Q: What are the starting sequences, and how does the binder sit?

Target, Helicobacter UDP-3-O-(3-hydroxymyristoyl)glucosamine N-acyltransferase, possibly one domain: MGENVKIIEPCNLYECYLGDNVFVGPFVEIQRGVKIGAKSRIQSHSFLCELVNIGESCFIGHGVMFINDLFTEGKPANGDFTKYKETKIGNRVSIGSNATILPVEICDDVVIGAGSVVTKNITKKGIYAGNPARFIREI

Starting nanobody: EVQLVESGGGLVQTGDSLRLSCAASGSDLSTALMAWFRQAPGKQRELVARVSFSGYPRYADFAKVRFTISRDTAKQTVYLQMSSLRPEDTAVYYCAVKKGDDVYWGQGTQVTVSS

Here is the predicted structure of the unmutated complex.
Amino acid sequence: MGENVKIIEPCNLYECYLGDNVFVGPFVEIQRGVKIGAKSRIQSHSFLCELVNIGESCFIGHGVMFINDLFTEGKPANGDFTKYKETKIGNRVSIGSNATILPVEICDDVVIGAGSVVTKNITKKGIYAGNPARFIREI
Amino acid sequence: EVQLVESGGGLVQTGDSLRLSCAASGSDLSTALMAWFRQAPGKQRELVARVSFSGYPRYADFAKVRFTISRDTAKQTVYLQMSSLRPEDTAVYYCAVKKGDDVYWGQGTQVTVSS
């Protein structure tokens, strides 16, 4: 755990890695091996599944849900190493409340609108929204 | 074009220790999930341990106490330290790397534990 980390209980943190100056709001669950970069803020009721890597200076809004199992064969992976997928969030990414993030890579300097469902990698900085999330405009 | 090369296998006696290595090349695997599997004669390939990009390990029940998985991100290498080996650990051990939808397998390294 880094320096000056602030954690508002109750929350469930399971062997995750928190950088310096990270904030974790109440009712957050962060699963094992998740990495959160320095100065990032995780707002209340968010769920960060295994295999999620969050960059520096990110803002994860309230009730944001990350996914690592897409039910590729019509059923849960149930521990099958070959079925889980990782998520990488770049630096200075802001994710609006109630967004759902499928296993993707998101580059630096992206805003995800509230309630969006991100289903594909994002390689161009800017604002994205909707279900499925689509590019809206540059910042 | 990811290539995986396992090493460190061999013939050892019950109670011995052995360290397996798997070097990966051909792509940036800093965010990949890395794992060791094993396959004994006449049995299905089974997970031994896996390690995430952050270095967090998970183990099969039989491996929890006696085996340790680790990785060196700079060398793109995953290790399996095996202790207190038993004849039941005799198998071909396979390195695996998963990046996105792609799973890459090594050719395997034989571990034989004699009584």

A: Every structure and binding effect here is computed, not measured. Numbering runs sequentially along each chain.

The binder's Leu33, Ala35, Phe37 and Ala96 gather around target Phe81. In CDR2, Arg50 and Arg58 form salt bridges with target Glu50, while Phe53, Ser54 and Tyr56 cover neighbouring surface. CDR3 follows the target from Phe81 to Glu86.

Q: What happens with Arg50 to Lys, Ser54 to Asn and Gly55 to Pro in CDR2?

A: The variant is predicted to bind far more weakly, and has no reliable pose. In the parent, Arg50 pairs with target Glu50, and Ser54 hydrogen-bonds to target Gly33's backbone. Gly55 makes no lasting contact, but proline could distort the loop.

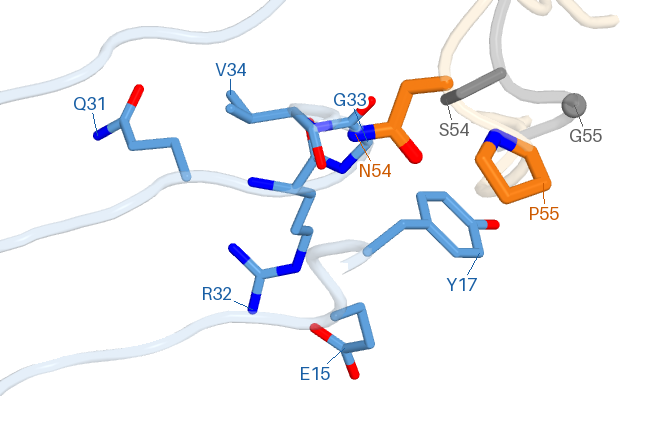
Ser54 to Asn and Gly55 to Pro, laid onto the parent's pose near target Tyr17 and Gly33, with old side chains gray, new ones orange and target residues blue. Only one of the repeated predictions is pictured each time, with dashes for its possible hydrogen bonds; a bond that most other predictions lack is treated as absent in the text.

Q: And Ser52 to Asn with Ser54 to Tyr?

A: It is predicted to bind much worse, with no dependable placement. The parent's Ser52 grazes target Gly33 and Leu51, and Ser54 rests against target Tyr17. Larger side chains may crowd this patch.

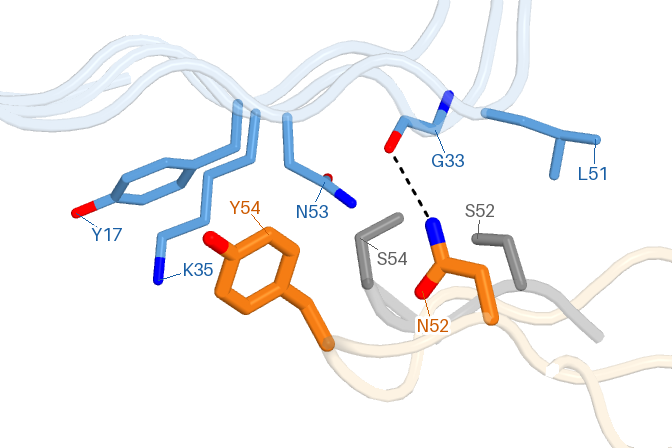
Ser52 to Asn and Ser54 to Tyr, near target Tyr17, Gly33 and Leu51.

Q: What about Thr31 to Val and Leu33 to Tyr in CDR1, plus Ser54 to Arg?

A: Predicted binding is far weaker. The parent's Thr31 touches target Lys88 and Leu33 meets target Phe81. The variant's pose is too uncertain to show what replaces these contacts or Ser54's hydrogen bond.

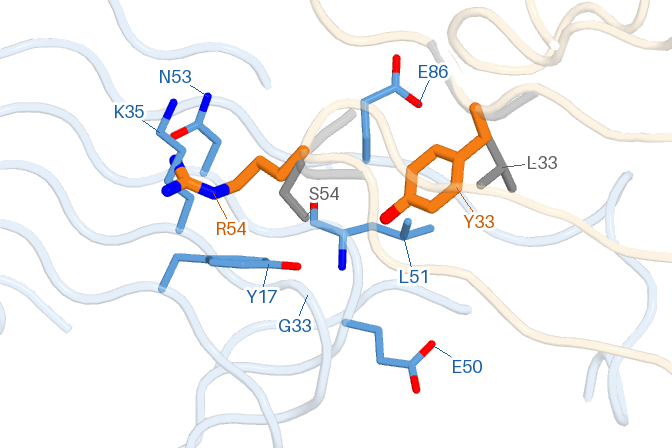
Leu33 to Tyr and Ser54 to Arg, laid onto the parent's pose near target Tyr17, Gly33 and Leu51.

Q: How do Thr31 to Arg, Leu33 to Tyr and Ser52 to Thr fare?

A: They are predicted to bind worse, again without a trustworthy pose. Tyrosine may be too bulky at binder position 33, though it never appears alone.

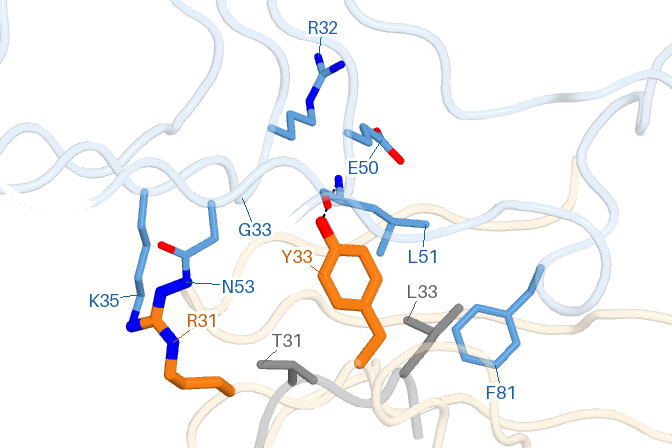
Thr31 to Arg and Leu33 to Tyr, with target Leu51, Asn53 and Phe81.

Q: What of Phe53 to Leu in CDR2 with Lys98 to Arg in CDR3?

A: This variant is predicted to bind more tightly and becomes the parent. Where Phe53 covers target Leu51, Val52 and Asn53, leucine reaches only Asn53. Arg98 still touches target Thr82 but lacks lysine's hydrogen bond to its backbone, and approaches the positive target Lys85. Binder Tyr56 also loses its hydrogen bond to target Arg32. These contacts do not explain the gain.

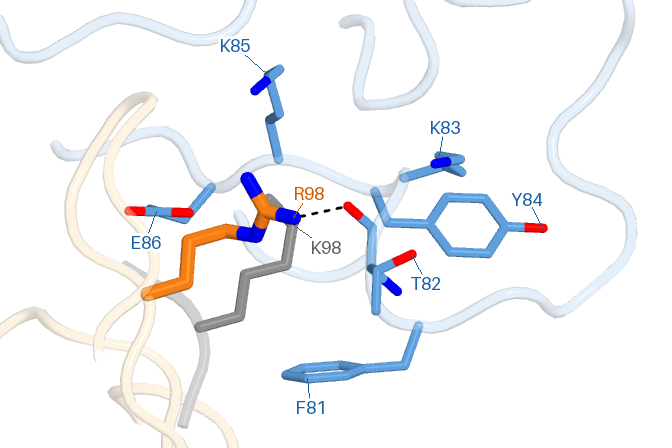
Lys98 to Arg, beside target Phe81, Thr82 and Lys85.

Q: Suppose CDR2 takes Ser52 to Arg and Tyr56 to Arg?

A: Much weaker binding is predicted, with no settled pose. The parent's Tyr56 hydrogen-bonds to target Glu15 and lies against target Arg32 and Gly33. The edits remove that ring and may bring repelling charge near Arg32.

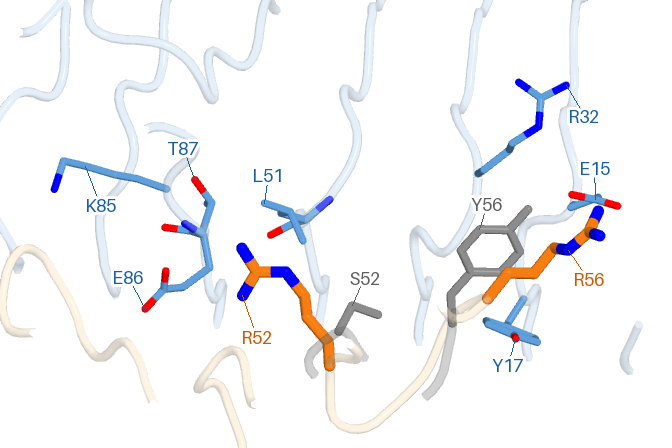
Ser52 to Arg and Tyr56 to Arg, laid onto the parent's pose near target Glu15, Arg32 and Leu51.

Q: And Ala35 to Gly in CDR1 with Leu53 to Thr?

A: The pair is predicted to bind far worse. Gly35 loses alanine's contact with target Phe81. Thr53 hydrogen-bonds to target Asn53 and touches target Glu86, but binder Gly100 loses its backbone hydrogen bond to Glu86. Shrinking both side chains plausibly costs more nonpolar packing than the new contacts repay.

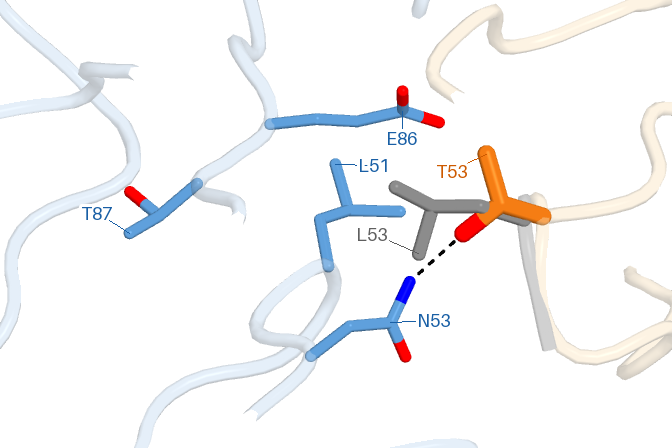
Leu53 to Thr, near target Leu51, Asn53 and Glu86.

Q: What comes of Thr31 to Asn, Ala35 to Phe and Arg98 to Lys?

A: The result is predicted to bind far more tightly, and all three carry forward. Asn31 keeps contact with target Lys88 and adds a hydrogen bond to target Glu105. Phe35 meets target Thr82 instead of Phe81, and Lys98 regains the hydrogen bond to Thr82's backbone.

The neighbours rearrange too: binder Leu33 and Phe37 leave Phe81, Leu47 reaches Thr82, and Gly100 loses its bond to target Glu86. The larger ring may fill space better, but no edit is isolated.

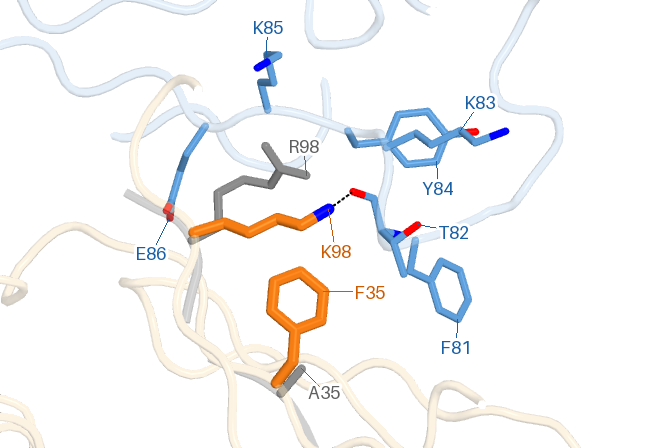
Ala35 to Phe and Arg98 to Lys, beside target Phe81 and Thr82.

Q: How about Phe35 to Asn with Arg58 to Phe?

A: The variant is predicted to bind much more weakly and cannot be placed reliably. It removes the ring against target Thr82 and Arg58's salt bridge to target Glu50. Either loss could matter.

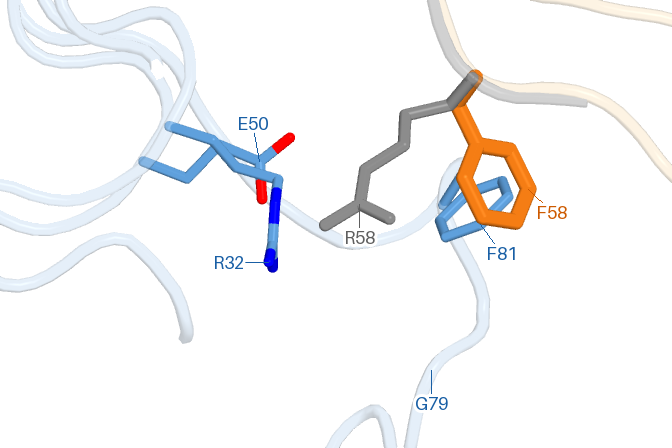
Arg58 to Phe, laid onto the parent's pose near target Arg32, Glu50 and Phe81.

Q: And Ser54 to Asn, Arg58 to Pro and Tyr59 to Glu, all in CDR2?

A: Predicted binding is far worse, and the pose is unresolved. Tyr59 only brushes target Phe81, so the likelier causes are disturbing Ser54's fit by target Gly33 and replacing the Arg58 salt bridge with a rigid proline.

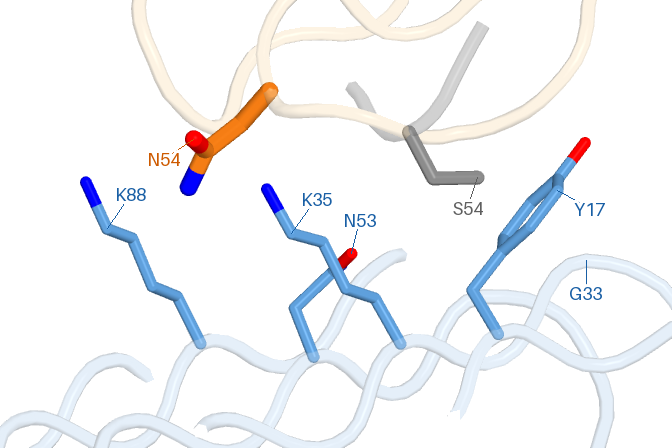
Ser54 to Asn, laid onto the parent's pose near target Tyr17, Gly33 and Lys35.

Q: What do Phe35 to Ser and Tyr56 to Asp do?

A: They are predicted to bind much worse, leaving no credible pose. The rings against target Thr82 and Arg32 both go, and aspartate may repel target Glu15, to which the tyrosine hydrogen-bonds.

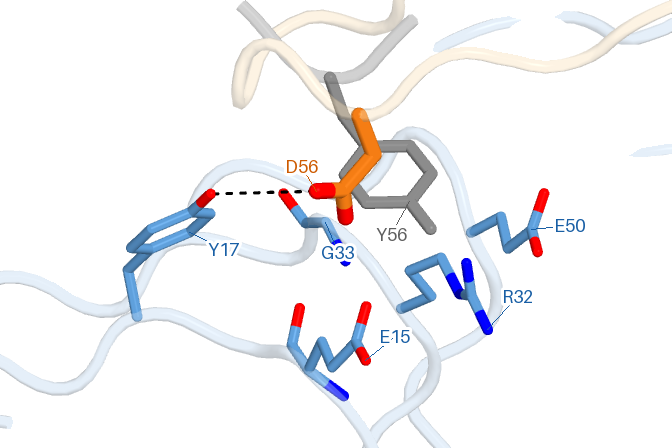
Tyr56 to Asp, near target Glu15, Arg32 and Gly33.

Q: What about Ser54 to Tyr with Tyr59 to Ser?

A: This one is predicted to bind far more weakly. Tyr54 lies against target Lys35 and Asn53, giving up serine's Tyr17 contact and Gly33 hydrogen bond, while binder Leu53 loses touch with Asn53. Binder position 59 skims target Phe81 either way, which points to position 54 as the likelier cause.

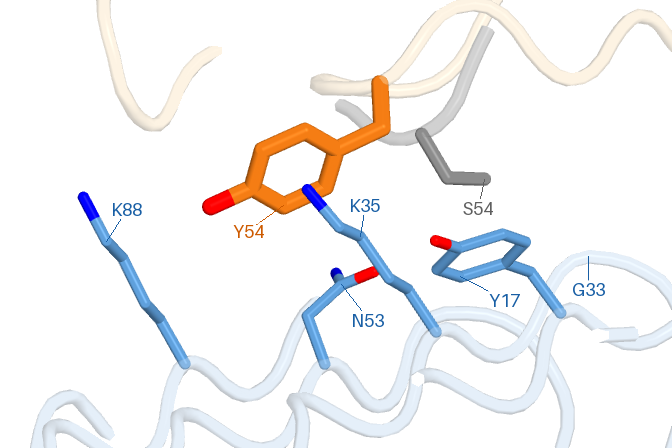
Ser54 to Tyr, among target Tyr17, Gly33, Lys35 and Asn53.

Q: And Asn31 to Arg, Ala32 to Arg and Leu33 to His in CDR1?

A: The variant is predicted to bind far worse. Both arginines form salt bridges with target Glu105, and His33 hydrogen-bonds to target Glu86. However, binder positions 33 and 50 lose contact with target Leu51, Arg50 loses its hydrogen bond to target Phe81's backbone, and binder Leu53 loses its backbone bond to Glu86. The new charge pairs apparently cannot make up for that.

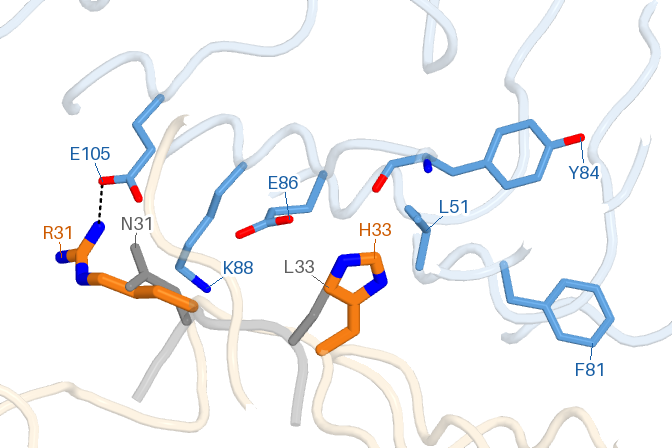
Asn31 to Arg and Leu33 to His, near target Leu51, Glu86 and Glu105.

Q: What follows from Leu53 to Phe with Lys98 to Arg?

A: Tighter binding is predicted, making this the parent. Phe53 covers target Leu51, Val52 and Asn53, giving up leucine's contacts with Glu86 and Lys88. Arg98 hydrogen-bonds to the backbones of target Thr82 and Tyr84, where lysine bonds only to Thr82. Binder Gly100 regains its Glu86 bond, and Asn31 switches from target Glu105 to Asn53. Both nonpolar cover and backbone bonding may help, but earlier gains include the reverse edits, so context probably matters.

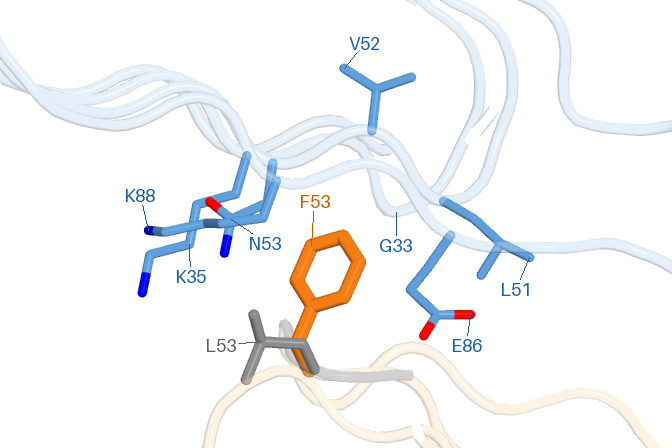
Leu53 to Phe, beside target Leu51, Val52 and Asn53.

Q: And Arg50 to Phe with Arg58 to Lys?

A: The variant is predicted to bind much more weakly. Phe50 still touches target Leu51 and Phe81, but loses the Glu50 salt bridge and the hydrogen bond to Phe81's backbone. Lys58 keeps its own bridge to Glu50, though it leaves target Arg32. Arg50's polar bonds therefore look like the greater loss.

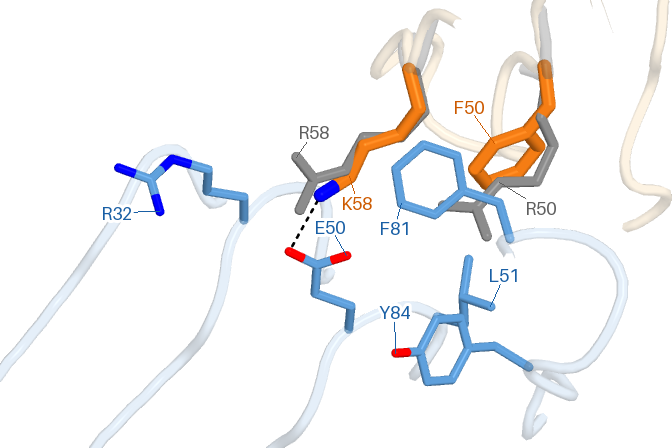
Arg50 to Phe and Arg58 to Lys, near target Arg32, Glu50 and Phe81.

Q: Which design comes out best?

A: The one carrying Thr31 to Asn, Ala35 to Phe and Lys98 to Arg, with Phe53 restored. It is predicted to bind far better than the start, with a confidently modelled interface.

Final nanobody: EVQLVESGGGLVQTGDSLRLSCAASGSDLSNALMFWFRQAPGKQRELVARVSFSGYPRYADFAKVRFTISRDTAKQTVYLQMSSLRPEDTAVYYCAVRKGDDVYWGQGTQVTVSS

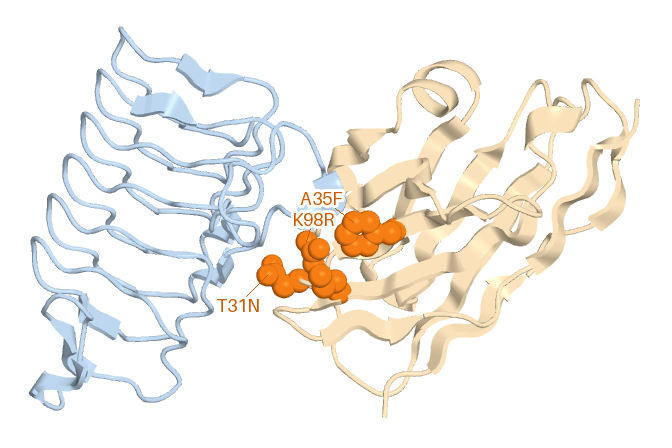
The whole final complex, with the target pale blue, the binder pale orange and side chains that differ from the start as orange spheres.

Q: What does this target want from a binder?

A: The predictions favor nonpolar side chains around target Leu51, Phe81 and Thr82, supplied by binder Leu33, Phe35, Phe37, Leu47 and Phe53, with leucine also workable at 53. They favor Arg50 and Arg58 facing target Glu50, a small Ser54 by target Gly33, and Tyr56 spanning target Glu15 and Arg32. Binder Asn31 offers a neutral hydrogen bond, and arginine or lysine at 98 can bond to the target backbone, while Gly100 and Asp101 engage target Glu86 and Lys85.

They disfavor larger residues at binder positions 52 and 54, glycine or small polar residues at 35, charge at 56, replacing Arg50, and trading packing for extra salt bridges. Because the edits always come in groups, each preference remains an inference.